Side-chain substitutions in a minibinder against a Nocardia MarR-type protein

The surface covered by the binder is a patch of helices and adjoining loops on an HTH marR-type domain-containing protein from Nocardia. It combines nonpolar side chains with serines, arginines and exposed backbone. The binder is a helical miniprotein of 71 residues. All structures and binding outcomes described here are computed rather than measured.

Target sequence: MQSNESSTLPDPARSPVSPDPAEVLMVDIAVTAARLTRLAGTLGTRALPRAMVRALSTLEEQGPLRISEFAEIDGCSQPSATALIGRLTAAGLAARTRDPDDSRAVVVELTPAGREQLSVSRRAFGTALAARLPDFGIDRLSHLDSELTDLLEALKSAAPHTVSK

Starting binder sequence: GREEIRAAMRAVLKRDFPDEPEDFYDQLLGEDPEDGLDEDTAAAFVDELSKGDEELRRLARRIAAFVEANR

The two are predicted to dock like this:
Amino acid sequence: MQSNESSTLPDPARSPVSPDPAEVLMVDIAVTAARLTRLAGTLGTRALPRAMVRALSTLEEQGPLRISEFAEIDGCSQPSATALIGRLTAAGLAARTRDPDDSRAVVVELTPAGREQLSVSRRAFGTALAARLPDFGIDRLSHLDSELTDLLEALKSAAPHTVSK
Amino acid sequence: GREEIRAAMRAVLKRDFPDEPEDFYDQLLGEDPEDGLDEDTAAAFVDELSKGDEELRRLARRIAAFVEANR
């Protein structure tokens, strides 16, 4: 049996510069939040697929949007965004209107029904999550909520310009 | 045919919206296969895929040909 040493294997002595602890924690927070959101989506209402709930949330936060802007924000191709928005429009949860600054452009925004459906979906997954952890502790949840809210607001205040409002 | 084209578009939707129930993709493409392909959705696929790499452009041409053949 032969073992390789030093410079021919991944070598800890050749490691890159160690990341700043703050950078590591920001990555961990972002990854954990994404996993929490995905888990919550599987526990929420069965009335809407997760992609539709995410789309409604994007429109609530950043609409009105052109379909190309929505696709960029949501991280999907434009034909997939068109299909998804088309379904939301057919269900009365979103509406297409002309962009007042460019009459050839169409923008998408939430309807009152879309806002209500988003609220229902959020309440359902909050209820489902809380039911799974009755002993987690309201003080712990309150602290997490406060810190995540503060972090989000701090990041928004540091951003120069975005398509989001 | 129609089933092959629909399956290809479904694969794009699965790529972009993973981990959904299977009926979600059918809802986006039109639920009744006998009604044919939703022309607005098909047109959007053709338009966007024509701007992509060669594999995507080949898919766009197949969709466009299918829509034309079934008018």

In the starting model, binder helix 1 and the following loop meet the target around S77, S80 and R50. Binder helix 2 lies against target P49, A51, M52, A83, L84 and R87, while helix 4 covers target P79 and T82. Each variant is made from the best design so far, and residues belong to the binder unless assigned to the target.

After D16→Y/E20→F, the binder shows a predicted loss in affinity relative to the starting design. D16 hydrogen-bonds to target S77 and S80, and E20 to the backbone of target R50 and A51. Aromatic rings probably cannot reproduce these carboxylate interactions, although the variant cannot be placed reliably on the target.

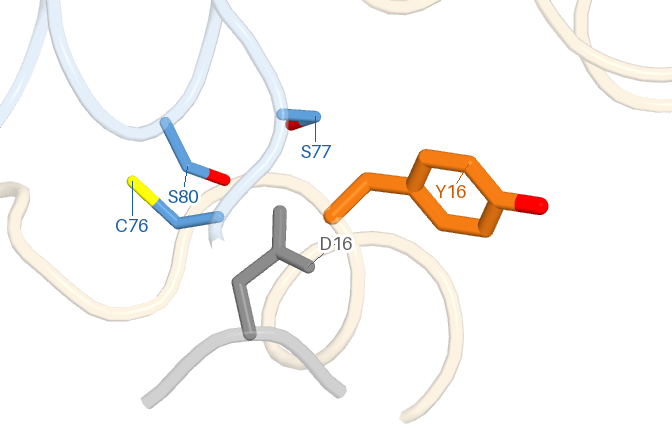
D16→Y beside target C76, S77 and S80, with the old side chain in gray, the new one in orange and target residues in blue. Only one of the repeated predictions is pictured each time, with dashes for its possible hydrogen bonds; only those that persist from model to model count as bonds in the text.

L13→E/D16→V is expected to leave the binder holding the target far less tightly. No dependable complex emerges, but valine cannot form the side-chain hydrogen bonds of D16, and glutamate puts a charge where L13 rests against target S80. Either could be responsible.

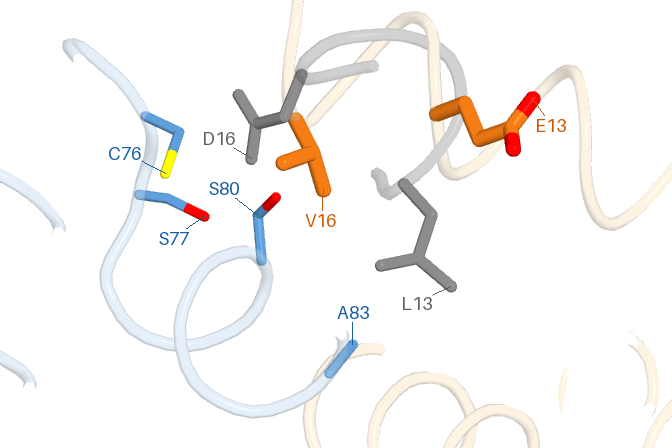
L13→E/D16→V near target C76, S77, S80 and A83.

For this binder, P33→F/A64→E helps predicted binding, and both substitutions are carried forward. Neither position, in helices 3 and 5 respectively, makes a persistent target contact before or after, and F24 loses its contact with target L84. The contacts do not explain the gain.

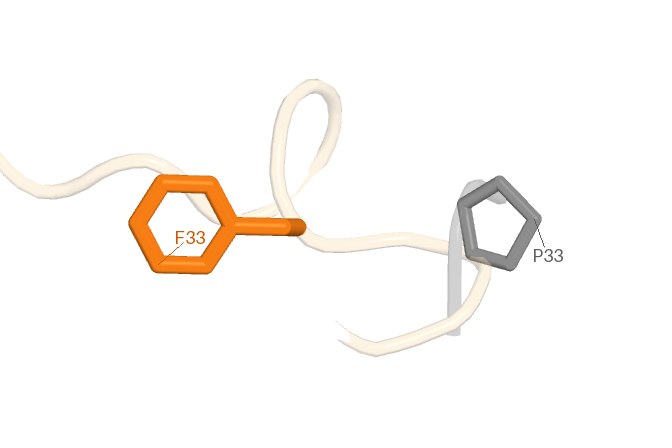
P33→F, with no target residue near enough to be drawn.

Computationally, the binder carrying L28→D compares very unfavorably with the best design so far. L28, in helix 2, nestles against target A83, L84 and R87. The variant's position is uncertain, but burying a short, charged side chain on this largely nonpolar patch is probably costly, even with an arginine nearby.

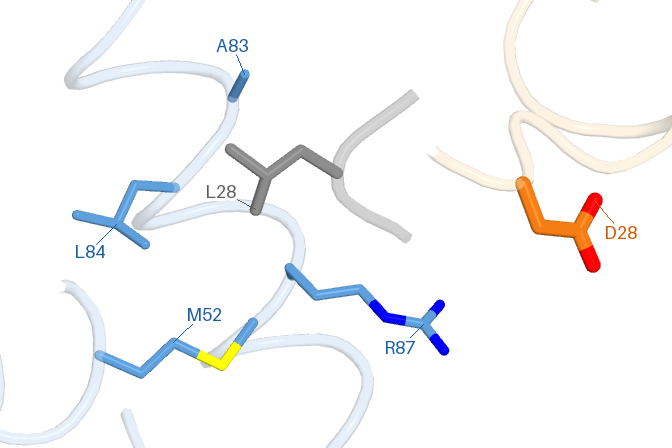
L28→D among target M52, A83, L84 and R87.

Judged against the best design so far, the D16→N/Q27→F/D53→N variant has a much looser predicted hold. Beforehand, Q27 only grazes target R87, and the loop residue D53 has no lasting contact. Suspicion therefore falls on D16, whose charge may strengthen its hydrogen bonds to the target serines, but the substitution is not isolated and no reliable complex is available.

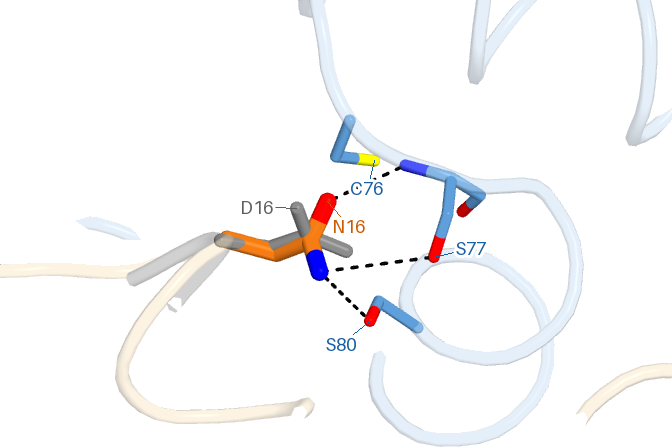
D16→N beside target C76, S77 and S80.

After L28→I/A44→Y/F45→Y, the binder shows a large loss in computed affinity. Isoleucine branches closer to the backbone than leucine and may fit poorly against target A83 and L84, while the tyrosines may crowd target P79, which A44 and F45 cover from helix 4. The new contacts cannot be assigned with confidence.

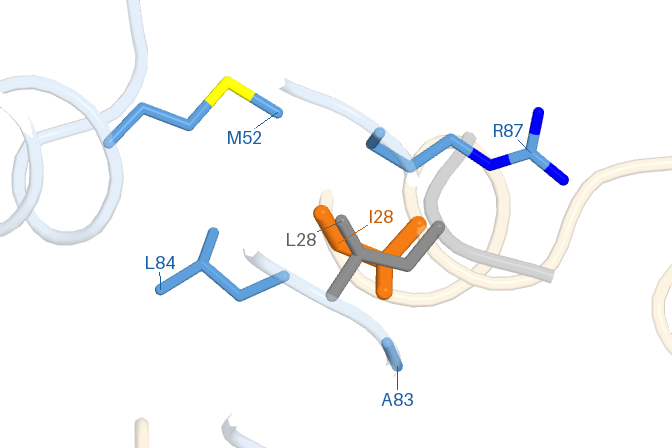
L28→I among target M52, A83, L84 and R87.

Q27→S/E34→L/D40→E is predicted to tighten binding, and all three are retained. S27 brushes target R87 as glutamine does, and position 34 stays out of steady contact. In helix 4, E40 reaches target T82 and forms a salt bridge with target R96, neither of which D40 engages. Its extra methylene may supply that reach, although the gain belongs to the set.

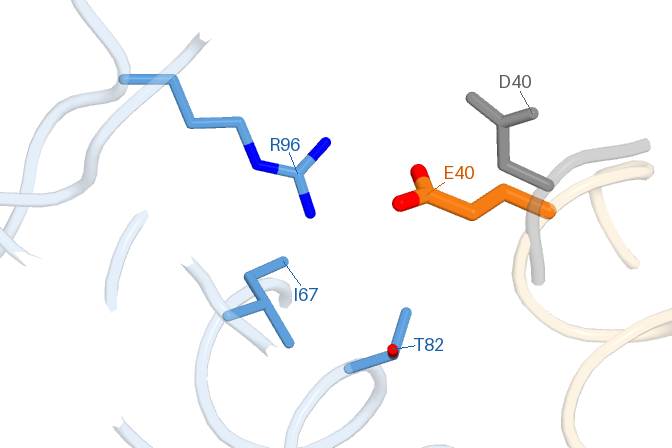
D40→E near target I67, T82 and R96.

In the model, D16→R/E40→D/R62→L greatly hinders binding. Arginine brings bulk and opposite charge to the D16 site at target S77 and S80, and shortening E40 presumably withdraws it from target T82 and R96. R62, in helix 5, has no regular contact to lose. Without a trustworthy structure, these effects remain conjectural.

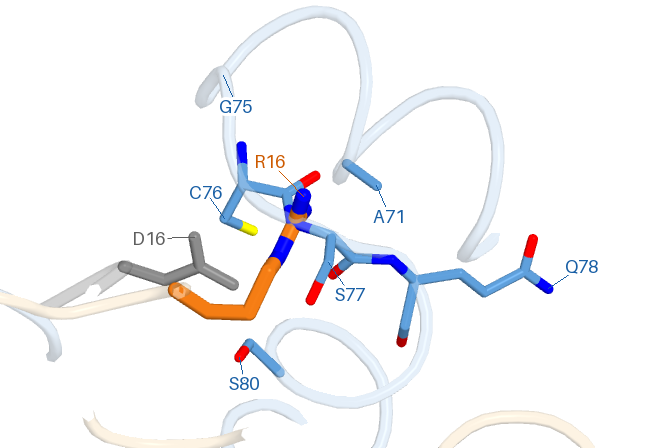
D16→R near target C76, S77, Q78 and S80.

Computationally, the binder carrying T41→F binds less favorably than the best design so far. The ring turns a marginal contact between position 41 and target T82 into a close one, and F45, E48 and L49 gain contacts with target T82, Q78 and P79, respectively. However, salt bridges from D19 to target R38 and from E40 to target R96 disappear, and A44 leaves target P79. The added bulk seems to shift the binder at a net cost.

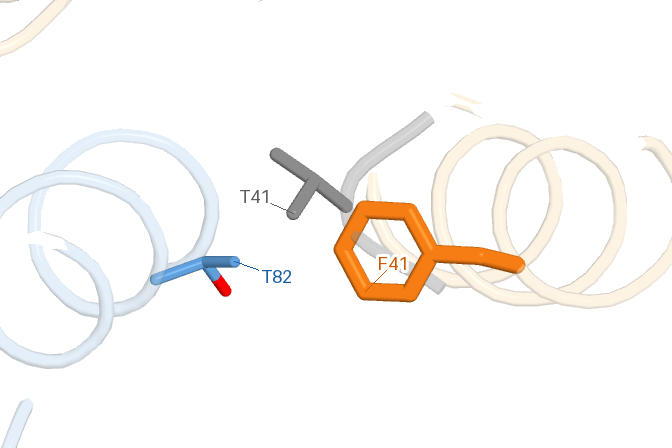
T41→F beside target T82.

Against the best design so far, the modelled hold of the D47→A variant is firmer, and the substitution is kept. This helix 4 position has no stable target contact with either side chain, so the effect is probably indirect, perhaps through alanine's preference for helices. F33 now meets target A83, while the bridge from E40 to target R96 is lost, suggesting that it is dispensable.

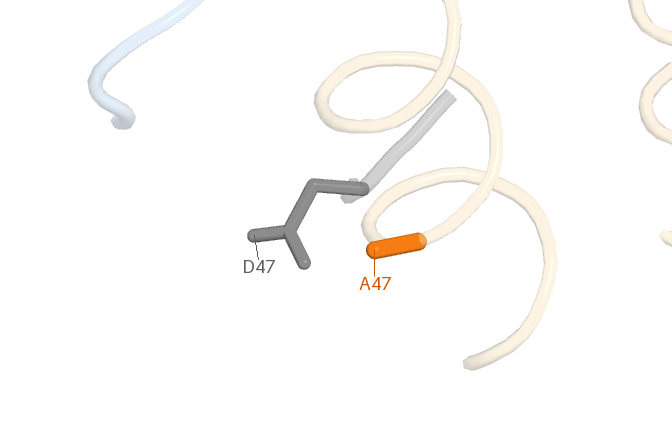
D47→A, with no target residue close enough to appear.

After I5→V/A11→I/L56→A, the binder shows a predicted gain in affinity and becomes the best design so far. These positions in helices 1 and 5 do not consistently touch the target in either form, but the D19 backbone gains a hydrogen bond to target R50. An adjustment within the binder's fold is plausible, though no single substitution can be credited.

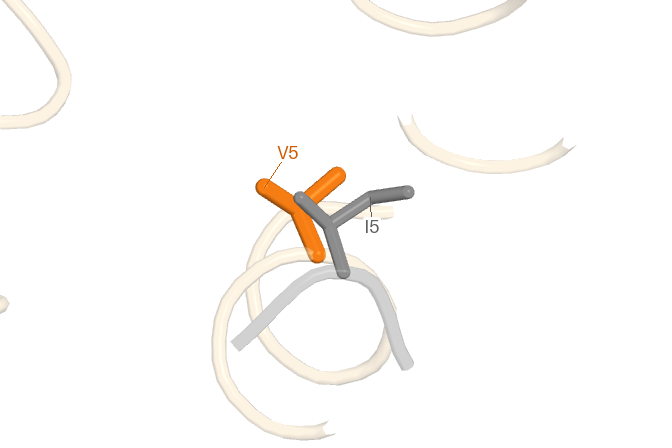
I5→V, with no target residue within drawing range.

E20→N/F24→I/L28→N is expected to leave the binder far more weakly attached. The variant has no well-defined placement. Isoleucine probably covers less of target P49, A51, M52 and L84 than the F24 ring, while the asparagines remove the charge facing the backbone of target R50 and A51 and make position 28 polar.

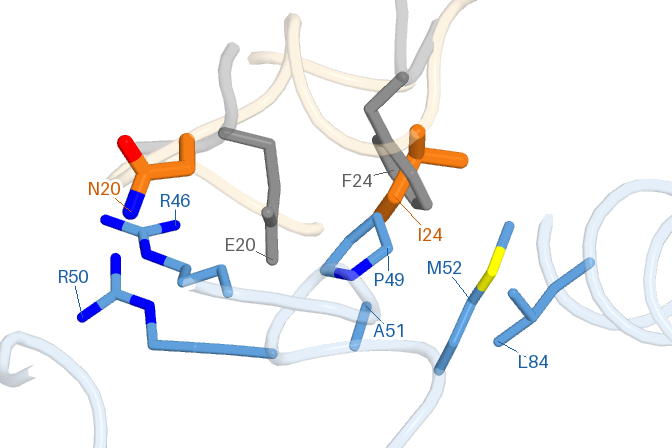
E20→N and F24→I near target P49, R50, A51, M52 and L84.

For this binder, V12→I is roughly neutral for predicted binding and is not adopted. Both side chains only skim target S77 and S80 from helix 1, so the added carbon apparently finds little to engage.

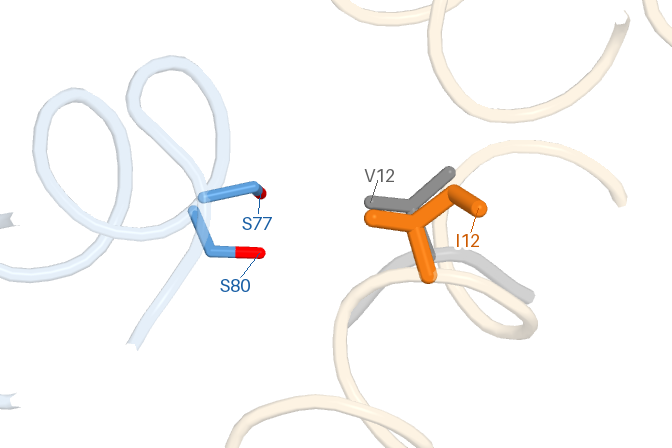
V12→I beside target S77 and S80.

Computationally, the binder carrying T41→S/A44→F fares far worse than the best design so far. Serine, lacking threonine's methyl group, keeps only a faint contact with target T82. F44 touches target Q78 as well as P79, but its bulk may keep helix 4 from seating as it does with alanine.

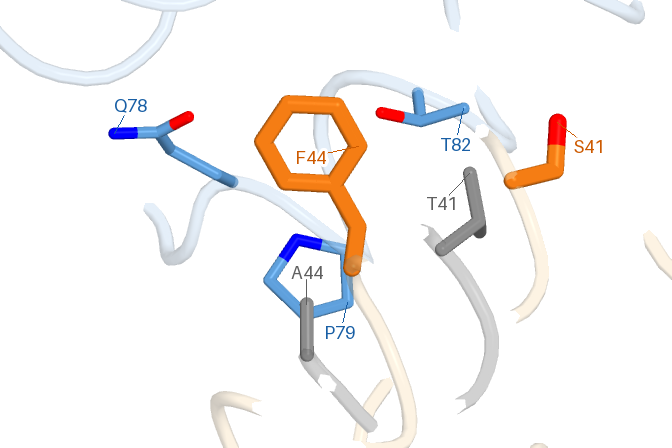
T41→S/A44→F against target Q78, P79 and T82.

Relative to the best design so far, the predicted grip of the F17→Y/S27→Q/L28→Y variant is much looser. The loop residue F17 sits among target A51, C76, S80 and L84, where an added hydroxyl may be hard to accommodate. Tyrosine also enlarges position 28, whereas Q27 restores a peripheral starting residue. The resulting arrangement is unresolved.

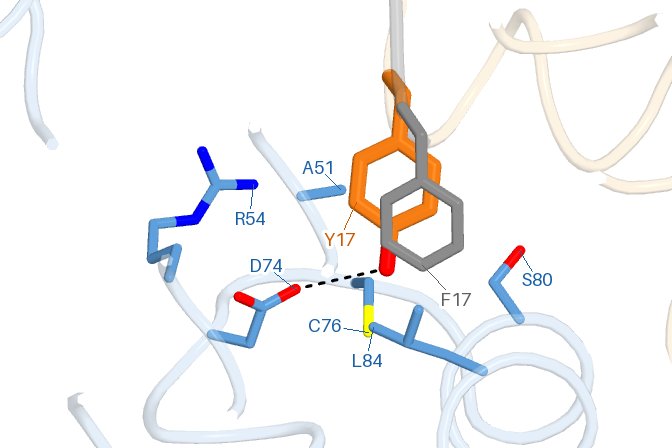
F17→Y among target A51, R54, D74, C76, S80 and L84.

After R15→L/D19→Y, computed affinity falls sharply, and the binder has no reliable orientation. R15 lightly touches target S77, and D19 bonds to target R50 through its backbone, so the old contacts explain little. Aspartate may support the loop's shape or complement nearby target arginines.

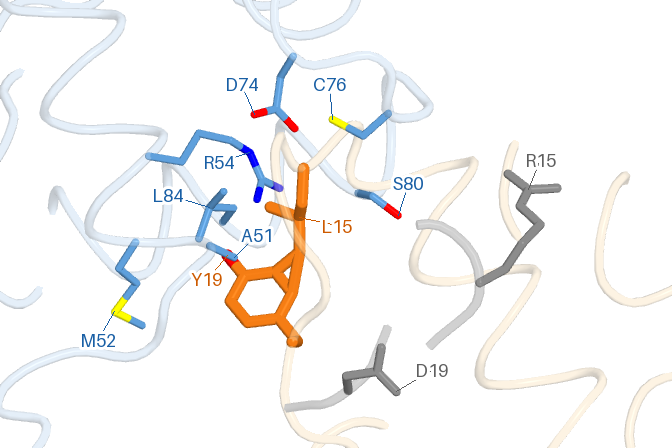
R15→L/D19→Y, shown with target A51, M52, R54, D74, C76, S80 and L84.

R15→K/D16→E/F17→L is predicted to leave binding far weaker. E16 keeps hydrogen bonds to target S77 but loses the one to S80, and K15 has no sustained contact. L17 merely grazes target R54, C76 and S80, giving up the ring's contacts with target A51 and L84, while E20 loses its bond to the target R50 backbone. Even conservative substitutions appear to disturb this region when combined.

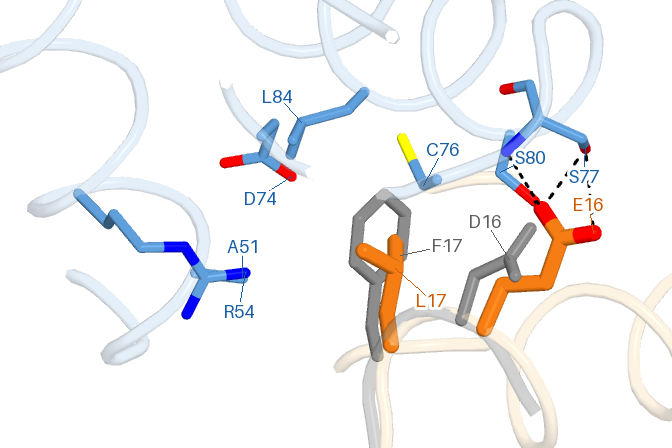
D16→E and F17→L near target A51, R54, C76, S77, S80 and L84.

In the model, E20→R/F45→Y strongly hinders binding. Arginine cannot replace glutamate as a hydrogen-bond acceptor at the backbone of target R50 and A51, and tyrosine adds a hydroxyl to the ring covering target P79. Either may contribute, and the complex is too uncertain to distinguish them.

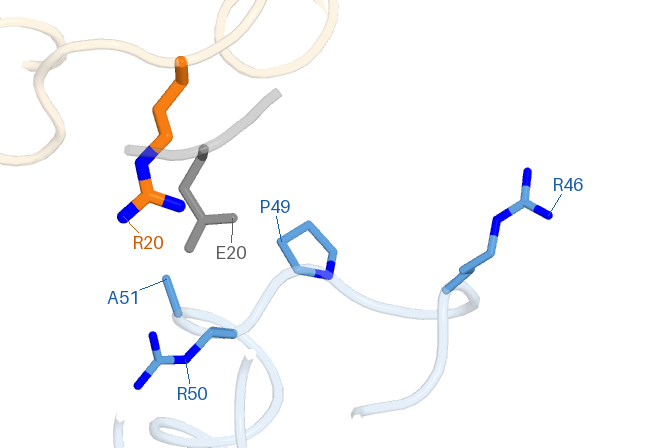
E20→R near target R46, P49, R50 and A51.

Computationally, the binder carrying F24→M/L28→Y compares unfavorably with the best design so far. Y28 preserves leucine's contacts and adds target P49, and D16 settles against target S77. M24, however, only brushes target R46, P49 and R87, relinquishing target A51, M52 and L84. The lost aromatic coverage probably outweighs the additions.

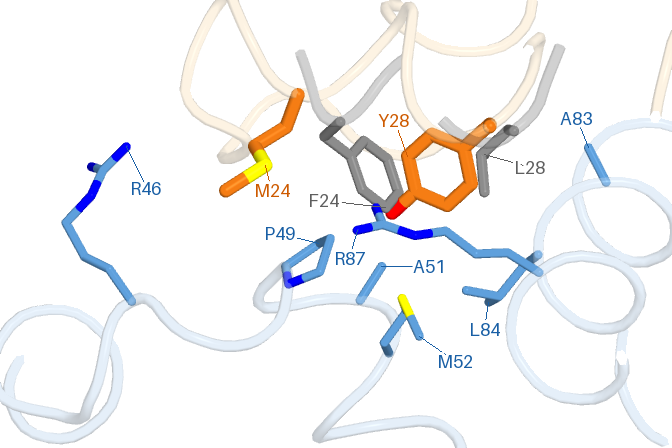
F24→M/L28→Y among target R46, P49, A51, M52, A83, L84 and R87.

The best design overall carries I5→V/A11→I/Q27→S/P33→F/E34→L/D40→E/D47→A/L56→A/A64→E. It is predicted to bind far better than the starting design, with a confidently modelled interface.

Final binder sequence: GREEVRAAMRIVLKRDFPDEPEDFYDSLLGEDFLDGLDEETAAAFVAELSKGDEEARRLARRIEAFVEANR

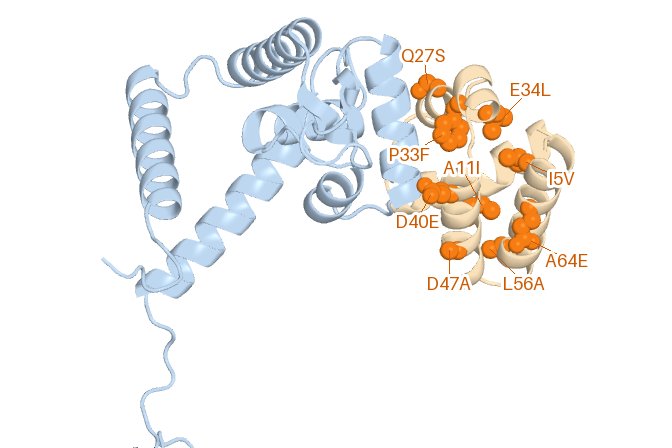
The final complex, with the target in pale blue, the binder in pale orange and side chains that differ from the start as orange spheres.

The predictions favor a binder that presents a short carboxylate, D16, to target S77 and S80, and a longer one, E20, to the backbone of target R50 and A51. Alongside these, they favor phenylalanines at 17 and 24 over target A51 and L84, leucine at 13 against target S80, and leucine at 28 against target A83, L84 and R87. Around target P79 and T82, the preferred helix 4 keeps compact residues at 41 and 44, together with F45 and E48. Most of these preferences are inferred from combined substitutions, with only positions 28 and 41 among them tested alone.

The predictions disfavor replacing either carboxylate, putting aspartate at 28, exchanging the central rings for smaller side chains, or adding aromatic bulk at 41 or 44, even when it creates new contacts. The computed gains come from positions that begin with little or no target contact, with the original interface residues left in place.